The target is a KTSC domain-containing protein from Gracilibacillus, possibly a single domain of it.

Target sequence: MMKTTTFNRQLWELNSFDSISYDKEKKLLCIYFFNGITLEFHSISEEIIFQFILETNKEGFIEERLKTTFPFHEVTCPSSVHLNM

Starting antibody Fv, numbered sequentially along each chain: VH: DVQLQESGPSLVKPSQTLSLTCSVTGDSVTKGVWSWIRKFPGNRLEYMGFVGYRGRTHYNPSLKSRISITRDTSKNQYYLDLNSVTTEDTATYYCANDTTGYWGQGTLVTVSA VL: DIVLTQSPATLSVTPGNSVSLSCRASQSAEEFVHWYQQKSHESPRLLIKYADTLESGIPSRFSGSGSGTDFTLSINSVETEDFGMYFCQQLFDPHHTFGGGTKLEIK

The two are predicted to dock like this:
Amino acid sequence: MMKTTTFNRQLWELNSFDSISYDKEKKLLCIYFFNGITLEFHSISEEIIFQFILETNKEGFIEERLKTTFPFHEVTCPSSVHLNM
Amino acid sequence: DVQLQESGPSLVKPSQTLSLTCSVTGDSVTKGVWSWIRKFPGNRLEYMGFVGYRGRTHYNPSLKSRISITRDTSKNQYYLDLNSVTTEDTATYYCANDTTGYWGQGTLVTVSA
Amino acid sequence: DIVLTQSPATLSVTPGNSVSLSCRASQSAEEFVHWYQQKSHESPRLLIKYADTLESGIPSRFSGSGSGTDFTLSINSVETEDFGMYFCQQLFDPHHTFGGGTKLEIK
């Protein structure tokens, strides 16, 4: 039920991410940053997703609206399990 | 209760600039996505563009050379300027909020000599 | 641009019967399609948002479904006040294109 959306970076003028995943039943939003960090936001309604889709400053929306209003966790990539694979 | 109201001339001569105002009450033009849409004879809707957060705009590519959408936050208004009009620009013009789905009443603009 | 194609162009129906209106997108609009009704000499009225969510104040005989490229507006037991134009709009890309409309008229 997790659905991934990738935005056109140039069209949306994005510098730090271009893809998200959303599960409407779990109300879980994941944002995949280029630096390898993933933010997992909880309690995200479809209305909030729609506001995010329309938002012209998506990076500002993340910082000013999502991080300030909804619970979230930071996830980092684990170290490589096997070298030369 | 949010209301949008278009105002401006109903008749414009070819080659002139069509200028319309959308007056907004009950909501702030500083928030959300505020658009202009027109309806041609024959019931075809054309999205013209919007002004959004911090005054950022996006325009219909077919109109990009002729269109400007601006706002005045102190008056809670936003505007359409369409340059170099022809009779093919004759339409009913609407302002709308794309976030809420609320539209103004529309204003018919006729372009003729 | 995401092009929306609505079909049929005209739909004739006897009141009390049910209808479905189609909107096809040239590329995925995900769930970000709205449905509007526009009666003669009126402004469009939002019926359905995000493909399937009924707008507050809209009768429950209206419903929406679909995602991606195929979207449907359904009207169960059409009433005389339902005749008019119906438009879909995609709001996934910033150029929020409309479909060509379906005219719902009395048979």

Every structure and binding change here is computed rather than measured.

Round 1. Heavy-chain Tyr53 rests against target Glu55 and Asn57 and hydrogen-bonds to target Glu64. Would p.Tyr53Ala hurt how this binder sticks?

Result: No, likely no real effect is predicted. Alanine only grazes target Glu55 and Thr56, so the tyrosine's contacts seem dispensable. The starting design stays.

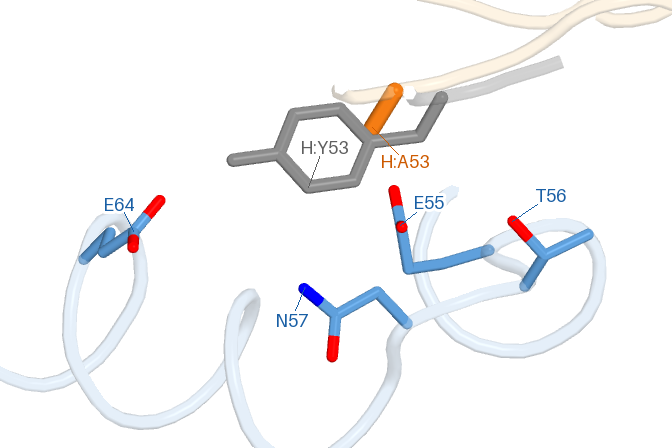
Heavy-chain p.Tyr53Ala near target Glu55, Asn57 and Glu64, with the old side chain gray, the new one orange and target residues blue. The close-ups each come from a single predicted structure, whose polar contacts are dashed; the description keeps to bonds found in a majority of the models.

Round 2. Light-chain Leu91 sits against target Phe50 and Leu54. True or false: p.Leu91Ile would cost some binding.

Result: True, predicted binding drops, and leucine stays. Isoleucine keeps target Leu54 but loses Phe50, although light-chain Asp93 gains target Leu11. Branching nearer the backbone probably fits this helix surface less well.

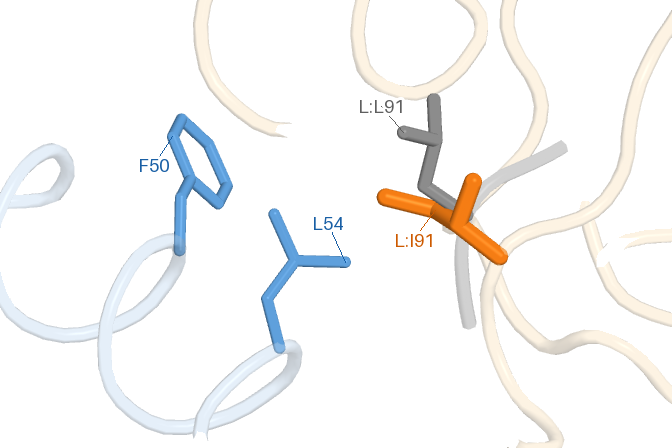
Light-chain p.Leu91Ile with target Phe50 and Leu54.

Round 3. Heavy-chain Asp98, in CDR-H3, only brushes target Phe50 and Leu54. How does p.Asp98Asn stack up against the best design so far?

Result: Behind it in predicted binding, so it is dropped. Asparagine still brushes target Leu54, and such faint contacts don't explain the loss.

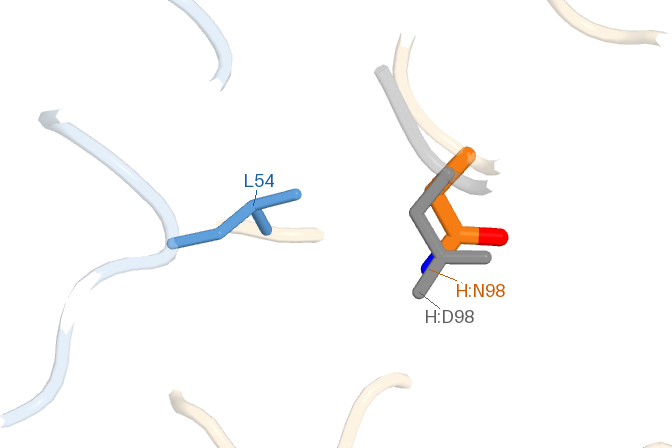
Heavy-chain p.Asp98Asn near target Leu54, with the old binder overlaid on the new pose.

Round 4. Light-chain Phe92 lies against target Thr5 and Ile53, while light-chain His96 grazes target Leu54. Does p.Phe92Tyr + p.His96Arg retain, exceed or fall short of the binding of the best design so far?

Result: It is predicted to fall far short and is discarded. No reliable bound arrangement emerges. An added hydroxyl or charge may be unwelcome beside these hydrophobic residues, but neither substitution can be singled out.

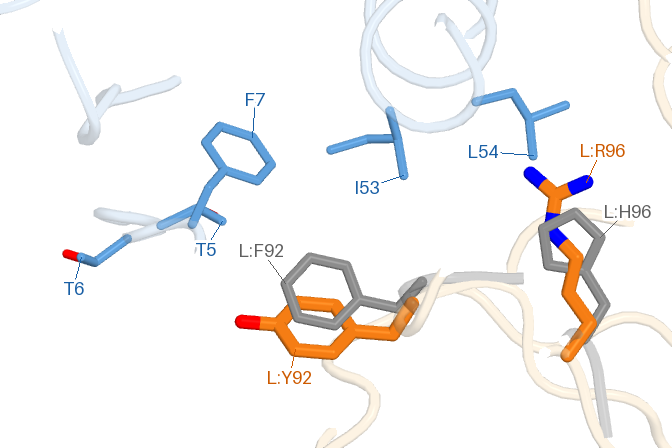
Light-chain p.Phe92Tyr + p.His96Arg overlaid on the earlier design's pose, near target Thr5, Ile53 and Leu54.

Round 5. Light-chain Pro94, in CDR-L3, meets target Leu11 and Trp12. Would p.Pro94Ile hurt binding?

Result: No, it should help, according to the prediction, and it carries forward. Isoleucine touches the same residues, and light-chain Tyr50 picks up target Glu46. A larger aliphatic side chain plausibly fits this greasy patch more snugly.

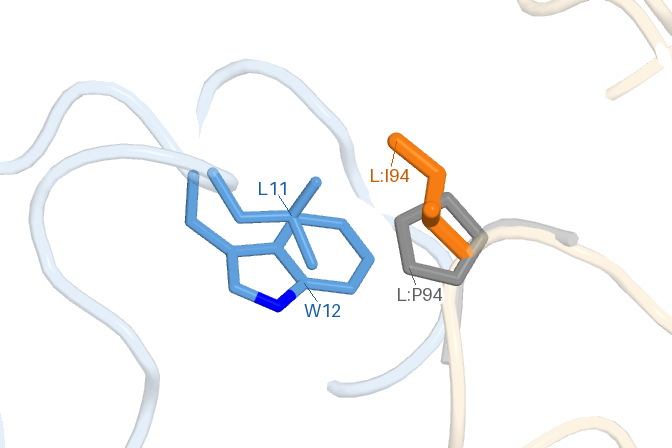
Light-chain p.Pro94Ile with target Leu11 and Trp12.

Round 6. Light-chain Asp93 makes only glancing contact with target Leu11. True or false: p.Asp93Ser would weaken binding.

Result: True, the predicted loss is large, so aspartate stays. Serine skims target Trp12, while light-chain Phe32 loses target Ile49 and light-chain Phe92 loses target Ile53. Aspartate may hold the loop in a shape that positions those rings.

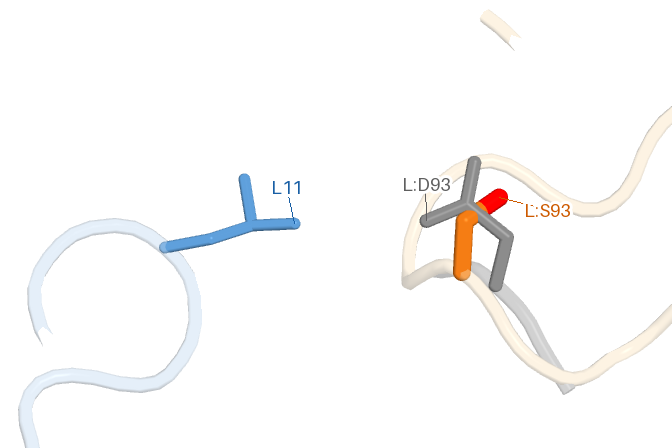
Light-chain p.Asp93Ser near target Leu11.

Round 7. Light-chain Glu30 touches and hydrogen-bonds to target Thr5, and light-chain Tyr50 leans on target Glu46 and Phe50. How does p.Glu30Tyr + p.Tyr50Met compare with the best design so far?

Result: Roughly level in predicted binding, and the pair is not kept. The new tyrosine lies along target Thr4 and Thr5 and hydrogen-bonds to the Thr6 backbone, while methionine keeps the old partners. Light-chain Glu31 loses its salt bridge to target Lys3, light-chain Phe32 loses target Phe50, and light-chain Phe92 trades target Ile53 for Phe7. Gains and losses may cancel.

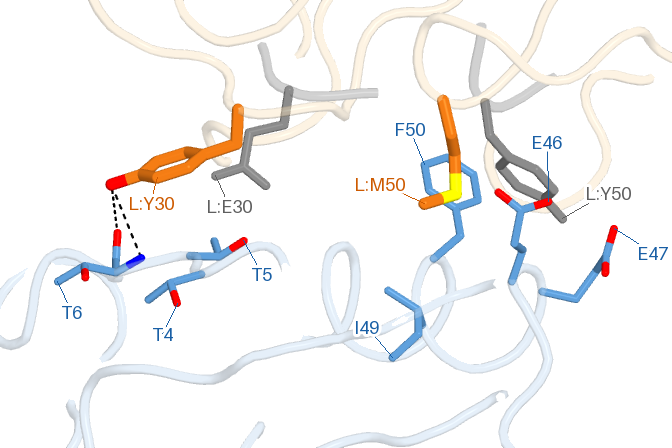
Light-chain p.Glu30Tyr + p.Tyr50Met with target Thr4, Thr5, Thr6, Glu46 and Phe50.

Round 8. Light-chain Phe32, in CDR-L1, covers target Ile49, Phe50 and Ile53. Does p.Phe32Asn retain, exceed or fall short of the current binding?

Result: It falls far short in the prediction, so phenylalanine stays. The variant has no trustworthy pose. A small polar amide probably cannot replace a ring on this hydrophobic helix face.

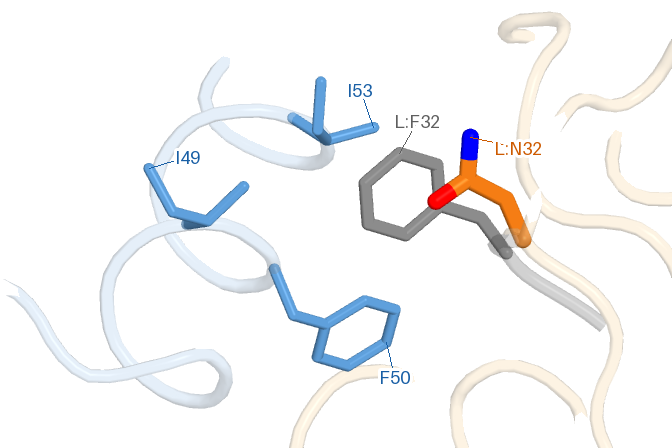
Light-chain p.Phe32Asn overlaid on the earlier design's pose, near target Ile49, Phe50 and Ile53.

Round 9. Light-chain Tyr50, in CDR-L2, contacts target Glu46 and Phe50. Would p.Tyr50Arg hurt binding?

Result: No, it is predicted to help, and it joins Ile94 in the best design so far. Arginine still lies against target Phe50 and forms a salt bridge with target Glu47, so it likely suits this spot where acidic and hydrophobic surfaces meet.

Elsewhere, light-chain Glu30 pairs with target Lys3, and heavy-chain Thr99 reaches target Leu54. Light-chain Asp52 loses a salt bridge to target Lys24 but escapes the like charge of target Glu46.

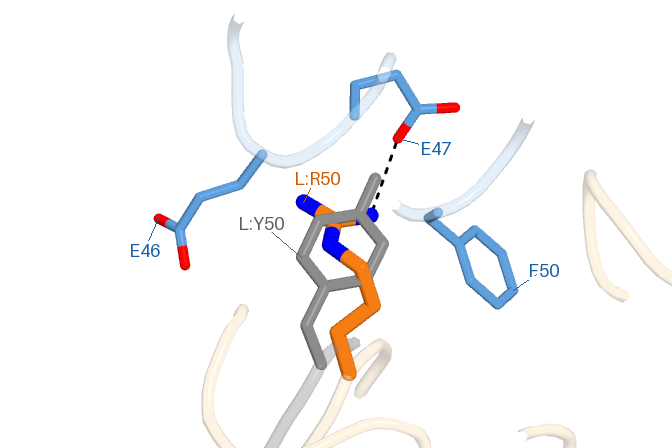
Light-chain p.Tyr50Arg with target Glu46, Glu47 and Phe50.

Round 10. Light-chain Phe92 rests on target Thr5 and Ile53. True or false: p.Phe92His would cost some binding.

Result: True, much of the predicted binding is lost, and phenylalanine stays. Histidine only skims target Thr5, Trp12 and Ile53, and light-chain Glu30 loses its salt bridge to target Lys3. The smaller, more polar ring probably fills this space poorly.

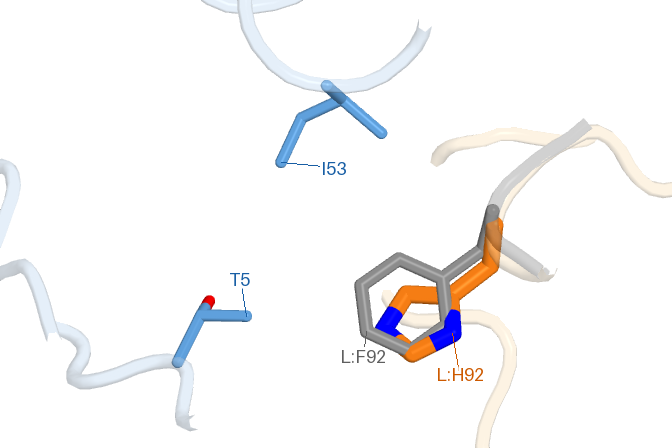
Light-chain p.Phe92His with target Thr5 and Ile53.

Round 11. Light-chain Glu30 now engages target Lys3 and Thr5, while light-chain Leu91 spans target Phe50 and Leu54. How does p.Glu30Tyr + p.Leu91Val stack up?

Result: Far behind the best design so far in predicted binding, so both are dropped. Tyrosine again reaches target Thr5 and the Thr6 backbone, but the light-chain salt bridges to target Lys3 vanish. Valine keeps target Phe50 and loses Leu54. That echoes the incomplete packing in round 2, though either substitution could contribute.

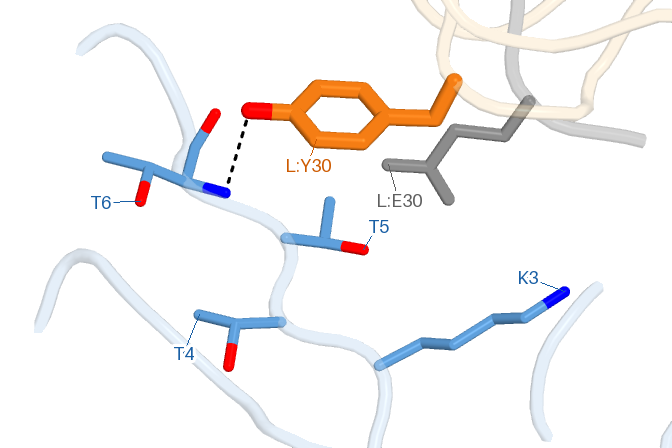
Light-chain p.Glu30Tyr with target Lys3, Thr4, Thr5 and Thr6.

Round 12. Heavy-chain Thr99 touches target Leu54. Does p.Thr99Met retain, exceed or fall short of the current binding?

Result: It retains about the same predicted binding, and threonine stays. Methionine stretches across target Glu47, Phe50, Gln51 and Leu54. The contacts don't explain why this wider reach brings no gain.

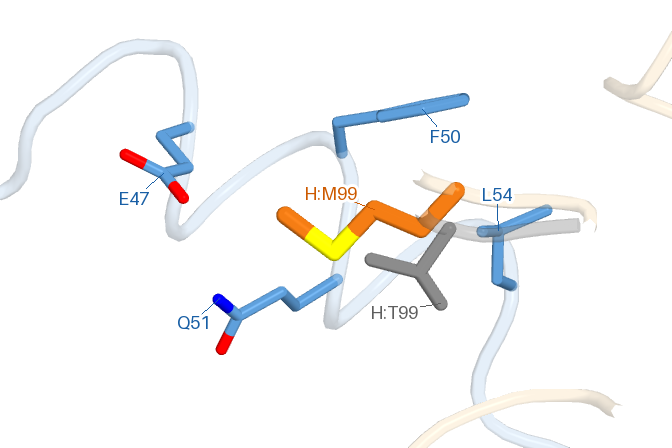
Heavy-chain p.Thr99Met with target Glu47, Phe50, Gln51 and Leu54.

Round 13. Heavy-chain Arg56 forms a salt bridge with target Glu13 and lies against target Thr56, hydrogen-bonding to its backbone. Would p.Arg56Lys hurt binding?

Result: No, little change is predicted, and arginine stays. Lysine keeps the salt bridge and the packing on target Thr56 without the hydrogen bond, which suggests that bond is expendable.

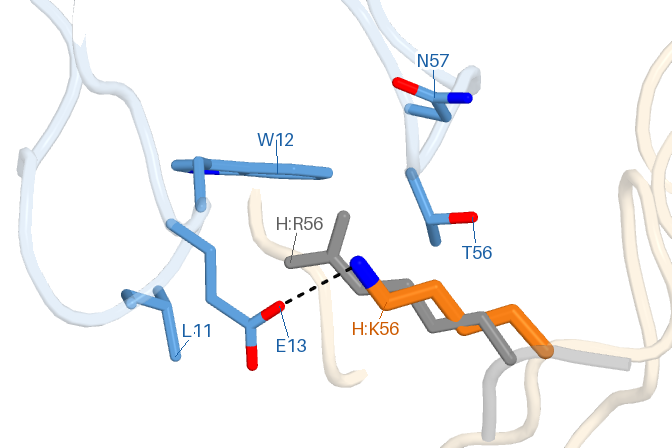
Heavy-chain p.Arg56Lys with target Glu13, Thr56 and Asn57.

Round 14. Light-chain Ile94 nestles against target Leu11 and Trp12. True or false: p.Ile94Phe would weaken binding.

Result: True, predicted binding falls, so isoleucine stays. Phenylalanine keeps those partners and adds target Thr56. Since isoleucine beats both proline and phenylalanine, shape probably matters more here than bulk.

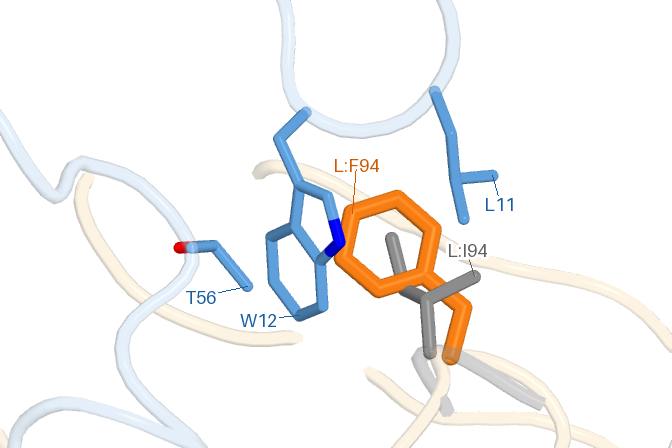
Light-chain p.Ile94Phe with target Leu11, Trp12 and Thr56.

Round 15. Heavy-chain Tyr53 contacts target Glu55, Asn57 and Glu64, while heavy-chain Asp98 skims target Phe50 and Leu54. How does p.Tyr53Asn + p.Asp98Met compare with the best design so far?

Result: Ahead of it in predicted binding, and both carry forward. Asparagine touches and hydrogen-bonds to target Glu55, while methionine still only skims the same helix residues. Heavy-chain Arg56 swaps its backbone hydrogen bond for contact with target Asn57, and heavy-chain Thr99 loses target Leu54. The new bond may help, as may a nonpolar side chain near the helix, but the credit can't be divided.

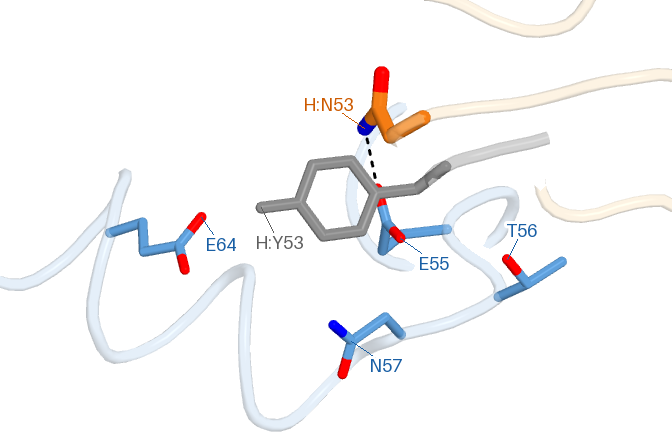
Heavy-chain p.Tyr53Asn with target Glu55, Asn57 and Glu64.

Round 16. Heavy-chain Asn53 hydrogen-bonds to target Glu55. Does p.Asn53Thr retain, exceed or fall short of the current binding?

Result: Predicted binding is roughly retained, and asparagine stays. Threonine makes the same bond, so either small polar residue seems to serve. Heavy-chain Arg56 regains the target Thr56 backbone and releases target Asn57.

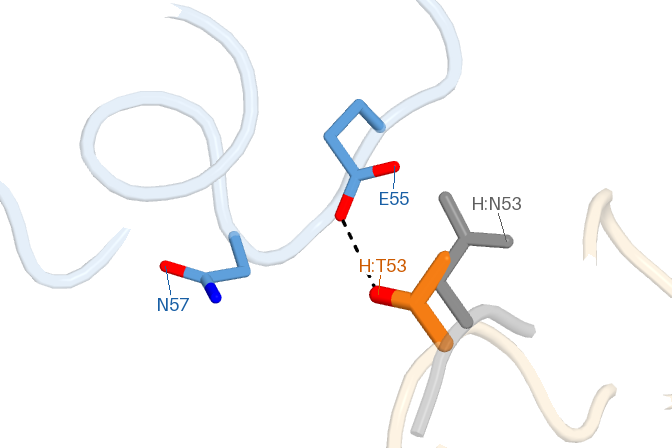
Heavy-chain p.Asn53Thr with target Glu55 and Asn57.

The best design overall comes from round 15 and carries light-chain p.Tyr50Arg + p.Pro94Ile and heavy-chain p.Tyr53Asn + p.Asp98Met. It is predicted to bind far better than the start, with a confidently modelled interface.

Final sequence: VH: DVQLQESGPSLVKPSQTLSLTCSVTGDSVTKGVWSWIRKFPGNRLEYMGFVGNRGRTHYNPSLKSRISITRDTSKNQYYLDLNSVTTEDTATYYCANMTTGYWGQGTLVTVSA VL: DIVLTQSPATLSVTPGNSVSLSCRASQSAEEFVHWYQQKSHESPRLLIKRADTLESGIPSRFSGSGSGTDFTLSINSVETEDFGMYFCQQLFDIHHTFGGGTKLEIK

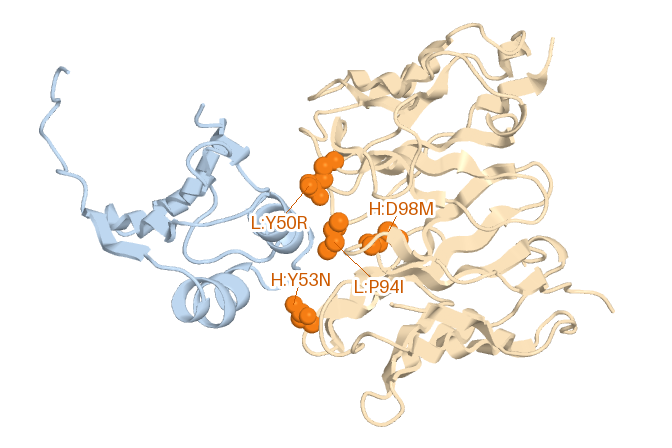
The final complex, with the target pale blue, the binder pale orange and the side chains that differ from the start as orange spheres.

The predictions favor well-fitted hydrophobic cover for the target helix bearing Phe50, Ile53 and Leu54: phenylalanine at light-chain 32 and 92, and leucine at light-chain 91. For target Leu11 and Trp12, they favor isoleucine at light-chain 94, with Asp93 kept beside it despite its scant contact.

Around this core they favor complementary charges. Light-chain Arg50 and Lys49 meet target Glu47, light-chain Glu30 and Glu31 meet target Lys3, heavy-chain Arg54 meets target Glu64, and arginine or lysine at heavy-chain 56 meets target Glu13. Heavy-chain 53 is tolerant, with asparagine or threonine doing well alongside heavy-chain Met98.

The predictions argue against polar replacements for the core phenylalanines, branching near the backbone at light-chain 91, serine at light-chain 93, phenylalanine at light-chain 94 and asparagine at heavy-chain 98. On this target, touching more residues does not by itself improve predicted binding.